The target is the U6 snRNA-associated Sm-like protein LSm6.

Target sequence: MAEQEAAPAAPIGSPSDFLKNTVGQLVSVRLNSGVDYRGILSCLDAYLNIAMEQTEEVVNGQVRNRYGDSFIRGNNVLYISKVTTS

Starting nanobody: EVQLVESGGGLVQPGRSLTLSCAASGFISNIREVGWYRQAPGKQRELVAAILLGMALYADSVKGRFTISRDNAKNSIYLQMNSLRPEDTALYYCAIILAIGGRDYSGDSNMYWGQGTQVTVSS

Folding the sequences together gives this model.
């Protein structure tokens, strides 16, 4: 009876690792001010400030404004979620 | 040395709510991140919700139904789960990430896990 050696499981990343791996994907960001933005997460720095591309301001499910590139201070963010559109 | 103990799991009907709690004990300093993960049978452990830099992070599948919160005075982390579905059935793990040295999010850290609490959503 041959036993197949299990490959080492990949380490489960921290929440910040998960967020960093979301770069390049569509995200929804709610600010502490209550404003929602949707766009492509393009960059994170070491203090979790974020850059977004093709940024849209969304109010009540409707796009109110479209911006190009935007920069959001991390401490102004209430939450971020990945948007799954498939 | 850090110990995490999850509680609050159980068997509930679809559409009901549960609150999970995670008590942290031992030497705890420089908590950078906290999170809840889950692992259903035959699947990989996945992030459900987290708090880092005061912002919350949610998996798309639970956004709007689950809420993570933290009580620093009690060294406790909570997950409020509303509108539970059978696909939420899993072993739920609490995790904390302690920074080593600096406080930025590119520095070294240690990650600690609890033993998990079972949530079963079934009629």

Every structure and outcome here comes from prediction, and none has been measured.

The first candidate is Gly54Thr in CDR2 (numbering is sequential along each chain), and it is predicted to bind better. Glycine only grazes target Val77 and Leu78, whereas threonine hydrogen-bonds to the backbone of target Asn75. That added polar contact may be the reason, and this design becomes the current lead.

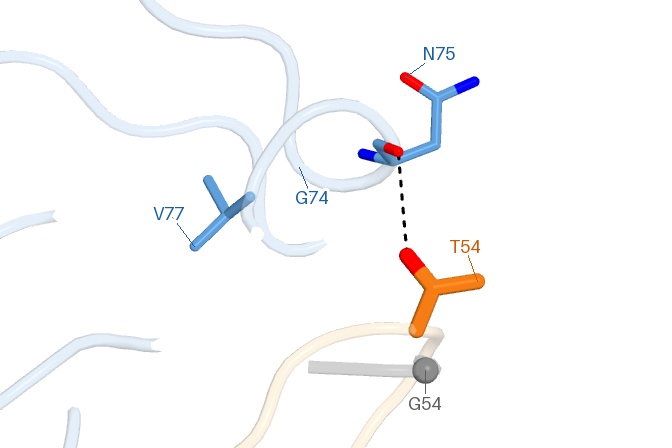
Gly54Thr beside target Gly74, Asn75 and Val77, with the old side chain gray, the new one orange and target residues blue. Here and below, any dashes link polar atoms that lie close in one sampled model; the description keeps to bonds found in a majority of the models.

Arg32Asn, in CDR1, underperforms badly in silico. Arginine only brushes target Ser14 and Ser16, and asparagine keeps no steady contact. Elsewhere the binder loses packing on target Gly74 and a hydrogen bond to target Lys20, so the effect may be indirect, through loop positioning.

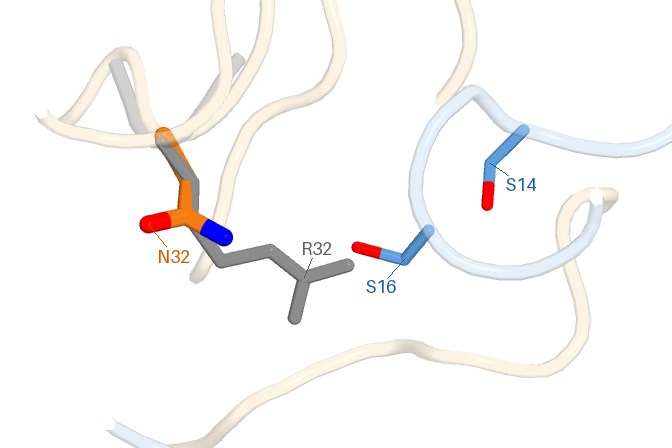
Arg32Asn near target Ser14 and Ser16.

Ala56Leu, in CDR2, is computed to be favorable. Both residues pair with a target strand through backbone hydrogen bonds to Leu78 and Ile80, and both rest against its Tyr79. The larger leucine plausibly covers that aromatic side chain better, and it joins Thr54 in the current lead.

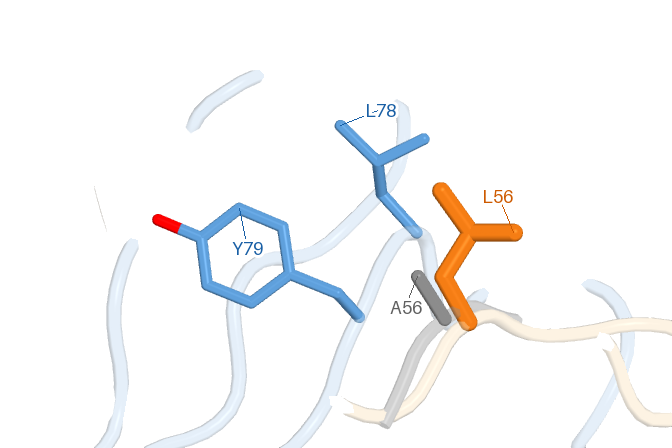
Ala56Leu with target Leu78 and Tyr79.

In CDR3, Tyr105Trp is predicted to bind worse. Tyrosine lies against target Ser16, Ala46 and Leu48, while its backbone hydrogen-bonds to target Lys20 and Ala46. Tryptophan touches those last two but makes neither bond, perhaps because its bulkier ring displaces the loop.

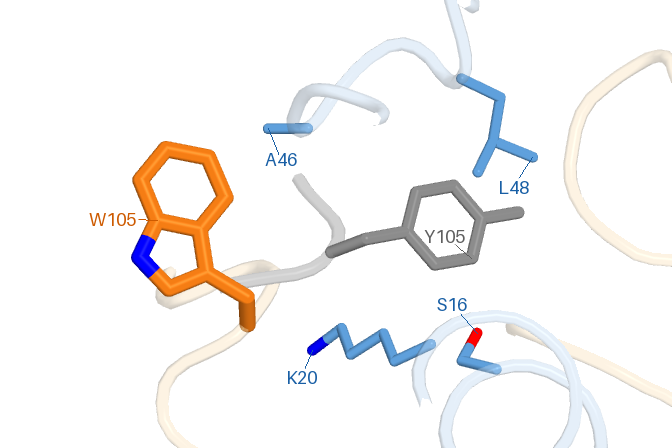
Tyr105Trp among target Ser16, Lys20, Ala46 and Leu48.

Arg32Tyr is predicted to be severely damaging. In the current lead, the arginine hydrogen-bonds to target Ser16; with tyrosine, the complex cannot be modelled with confidence. A rigid ring seems a poor substitute for a flexible, charged chain here.

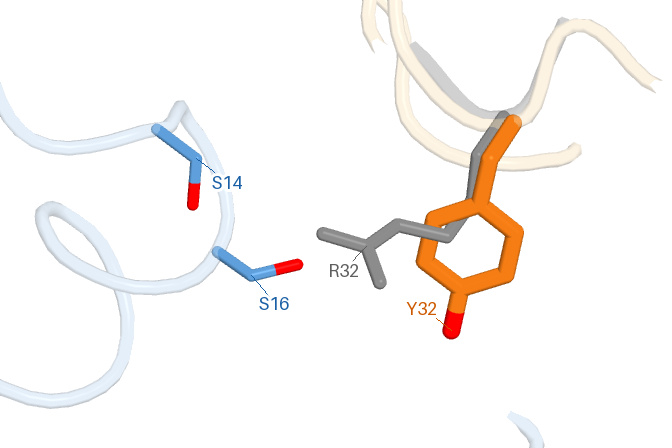
Arg32Tyr near target Ser14 and Ser16.

The next candidate, Leu56Ile, is far inferior by the score. The backbone bonds to target Leu78 and Ile80 and the packing on target Tyr79 all survive, and only binder Met55's contact with target Gly74 goes. Branching next to the backbone may fit poorly, but the contacts do not explain so large a drop.

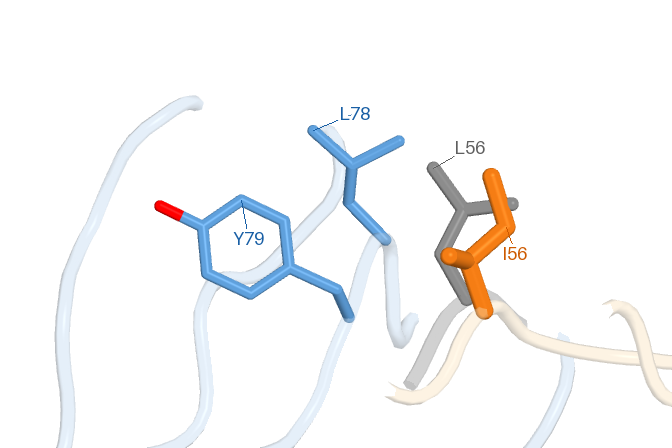
Leu56Ile with target Leu78 and Tyr79.

Val34Ile, in CDR1, is computed to be unfavorable. Either residue merely skims target Pro15, yet binder Tyr105 loses its backbone bonds to target Lys20 and Ala46. The extra bulk may act within the nanobody, nudging CDR3.

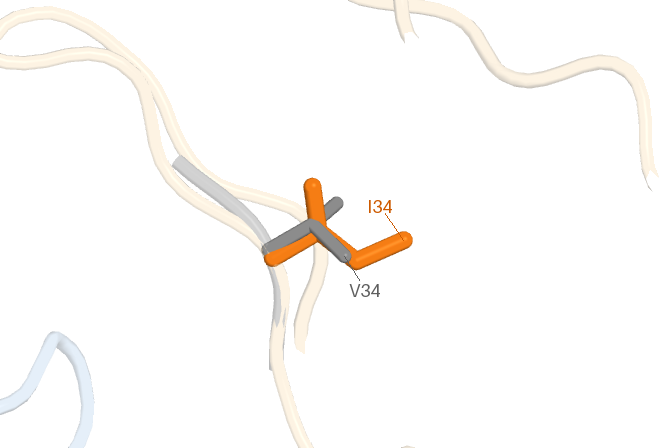
Val34Ile, with no target residue close enough to draw.

With Leu56Thr, the nanobody is predicted to bind much worse. Threonine keeps the backbone bond to target Leu78 but loses the one to Ile80, along with the packing on Tyr79. Binder neighbors Leu57 and Tyr58 also shed hydrophobic contacts. Threonine shares isoleucine's beta-branching, which strengthens the suspicion that this shape is unwelcome.

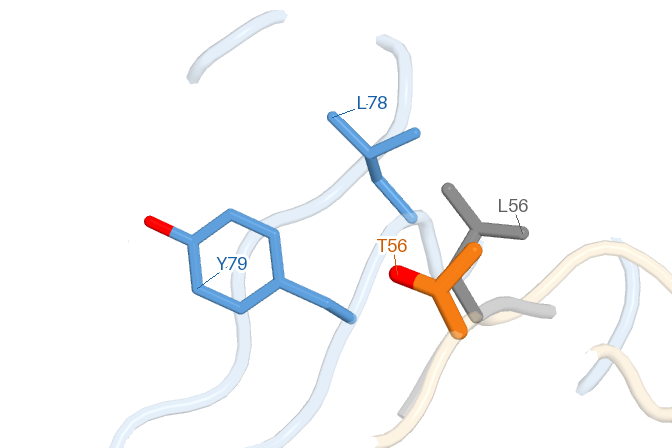
Leu56Thr with target Leu78 and Tyr79.

Glu33Gln/Tyr105Trp underperforms in silico by a wide margin. In CDR1, glutamine retains glutamate's hydrogen bonds to target Ser16, though not its packing there. Tryptophan packs broadly and bonds to the backbone of target Asp45, but again lacks tyrosine's backbone bonds. Tyr105Trp alone costs less, which suggests that the glutamine adds to the harm.

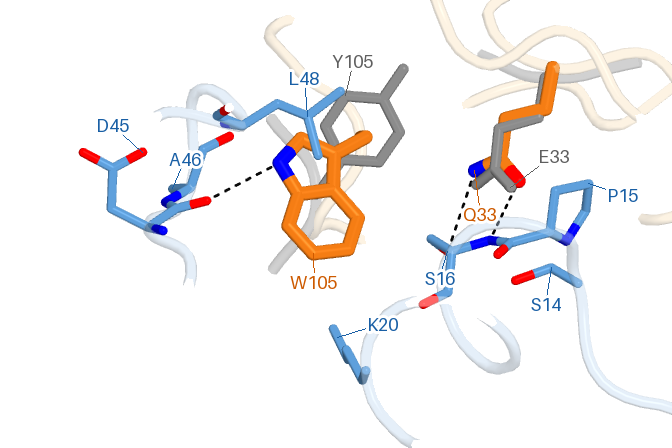
Glu33Gln/Tyr105Trp with target residues including Pro15, Ser16, Lys20, Asp45 and Ala46.

Leu56Tyr is inferior by the score. Its own backbone bonds hold, but its packing shifts from target Tyr79 to Leu78, and binder Tyr58 loses its hold on target Tyr79 and Ile80. The ring may be too large to share this stretch of strand with its neighbor.

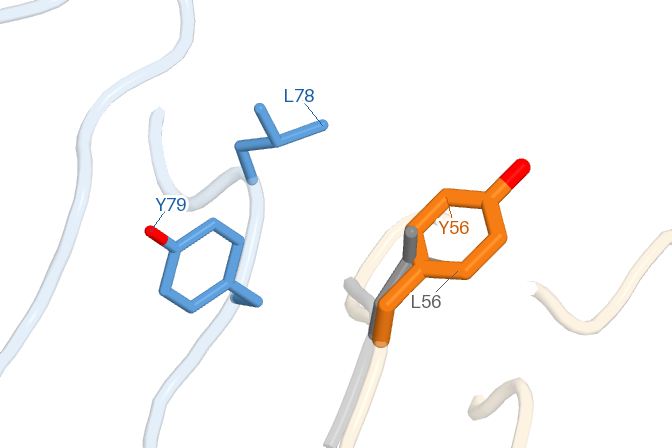
Leu56Tyr with target Leu78 and Tyr79.

The replacement Glu33Asp is predicted to be damaging. Aspartate keeps the charge and the contact with target Pro15, but loses the hydrogen bonds to the backbone and side chain of target Ser16. Being one methylene shorter, it probably cannot reach.

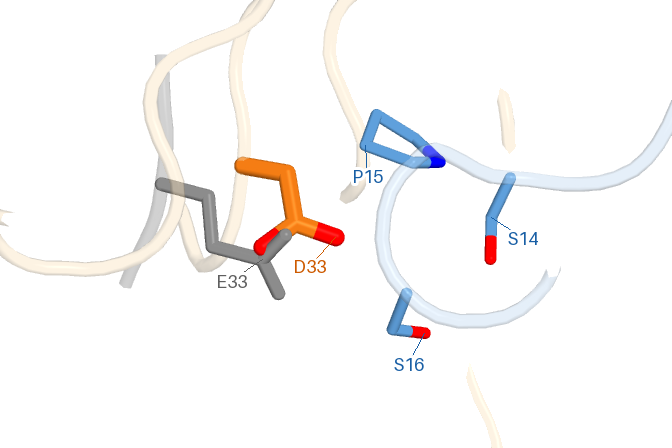
Glu33Asp beside target Ser14, Pro15 and Ser16.

Glu33Tyr/Tyr105Met is computed to be strongly unfavorable. No reliable binding geometry emerges, so there are no new contacts to inspect. The pair replaces both the glutamate that bonds to target Ser16 and the ring lying on target Ala46 and Leu48, and their contributions cannot be separated.

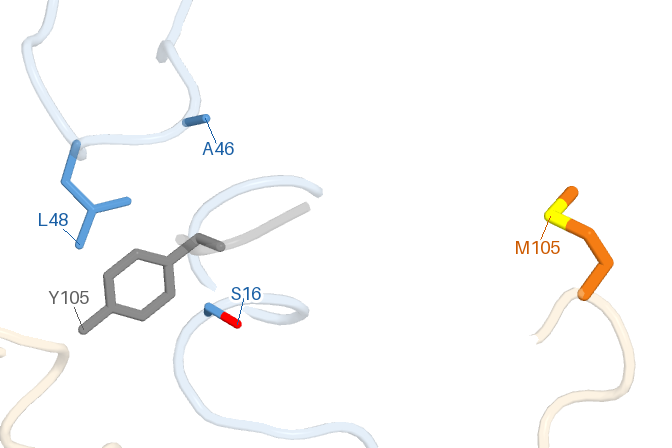
Tyr105Met laid onto the earlier design's pose, with target Ser16, Ala46 and Leu48.

Leu57Ile/Tyr58Phe, in CDR2, outperforms the current lead in silico. Isoleucine stays on target Phe18 and Leu19 and trades target Ile80 for Pro15, concentrating its packing on the helix. Phenylalanine preserves the contact with target Tyr79 and the backbone bond to Ile80, so the hydroxyl looks dispensable. Either replacement could be responsible, and both are carried forward.

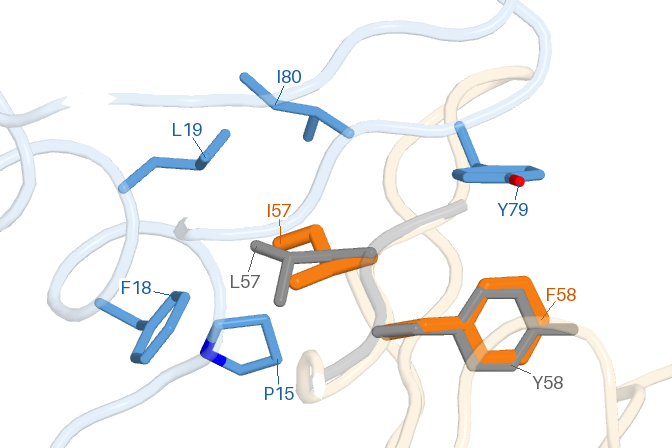
Leu57Ile/Tyr58Phe with target Pro15, Phe18, Leu19, Tyr79 and Ile80.

Arg32Lys is predicted to be tolerated, with essentially no change. Arginine now only grazes target Ser14, and lysine has no lasting contact. Given how asparagine and tyrosine fare, a long, positively charged chain seems to matter more than any particular contact. The current lead keeps arginine.

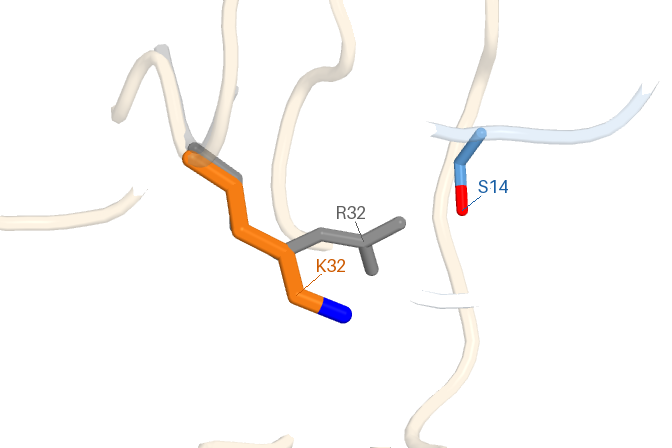
Arg32Lys near target Ser14.

The candidate Ile57Trp/Ile97Val is predicted to bind far worse. Tryptophan gives up isoleucine's packing on the target helix, and the shorter valine in CDR3 scarcely reaches target Ser14 and Pro15. Binder Phe58 also loses its backbone bond to target Ile80. Too much bulk at one site, too little at the other, or both could be at fault.

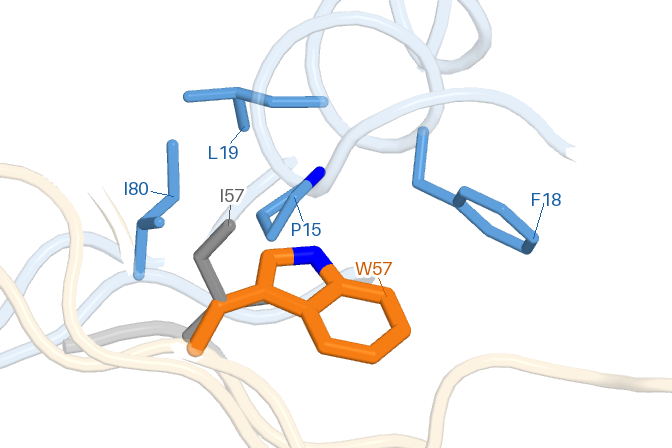
Ile57Trp with target Pro15, Phe18, Leu19 and Ile80.

Glu33Ile is predicted to be highly damaging, and the binder can no longer be placed confidently on the target. An isoleucine side chain cannot make glutamate's hydrogen bonds to target Ser16, which fits the idea that this site needs both polarity and reach.

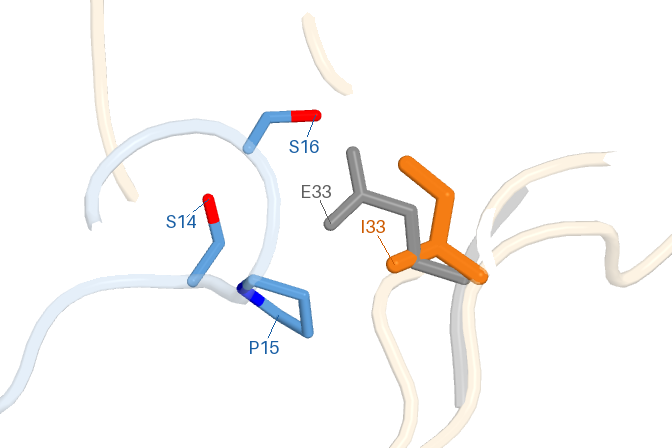
Glu33Ile laid onto the earlier design's pose, with target Ser14, Pro15 and Ser16.

Thr54Arg/Phe58Trp is greatly inferior by the score. Thr54 makes only glancing contact in the current lead, and arginine likewise just skims target Val77 and Leu78. Tryptophan still meets target Tyr79 but loses the backbone bond to Ile80. Disturbed strand pairing is a plausible cause, though neither replacement is tested alone.

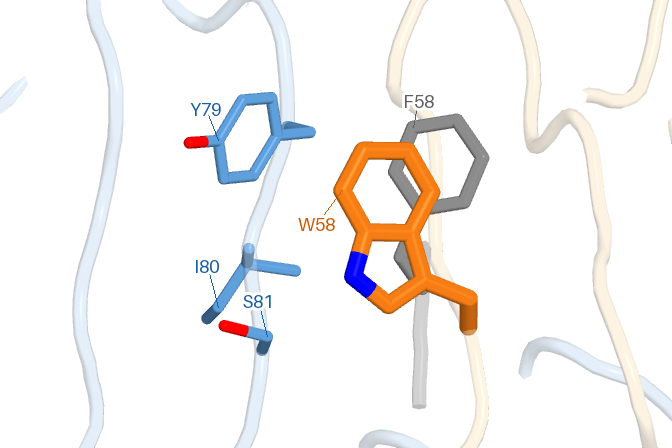
Phe58Trp with target Tyr79, Ile80 and Ser81.

The best design overall carries Gly54Thr/Ala56Leu/Leu57Ile/Tyr58Phe. It is predicted to bind far better than the start, with moderate confidence in the modelled interface.

Final sequence: EVQLVESGGGLVQPGRSLTLSCAASGFISNIREVGWYRQAPGKQRELVAAILLTMLIFADSVKGRFTISRDNAKNSIYLQMNSLRPEDTALYYCAIILAIGGRDYSGDSNMYWGQGTQVTVSS

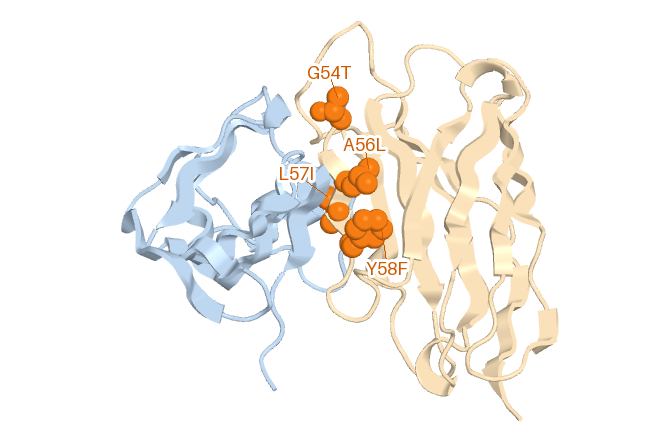
The final complex, with the target pale blue, the binder pale orange and the side chains that differ from the start as orange spheres.

The predictions favor a binder whose CDR2 pairs with the target's Leu78 to Ile80 strand through the backbones of positions 56 and 58. Leucine does best at 56, and isoleucine at 57 together with phenylalanine at 58 suits the target's hydrophobic helix face and Tyr79. Threonine is preferred to glycine at 54, although its hydrogen bond does not persist.

Elsewhere on the binder, they favor glutamate at 33 to reach target Ser16, arginine or lysine at 32, and valine at 34. Tyrosine is preferred to tryptophan at 105, even though it is not among the final design's main contacts. Binder Ile97 covers target Ser14 and Pro15, while framework Tyr37, Arg45 and Trp113, which are never varied, gather around target Ile12.

The changes they disfavor are beta-branched residues or tyrosine at 56, a shorter or nonpolar side chain at 33, and asparagine or tyrosine at 32. Extra bulk also calls for caution, since every candidate with tryptophan at 57, 58 or 105 underperforms in silico and loses backbone hydrogen bonding to the target.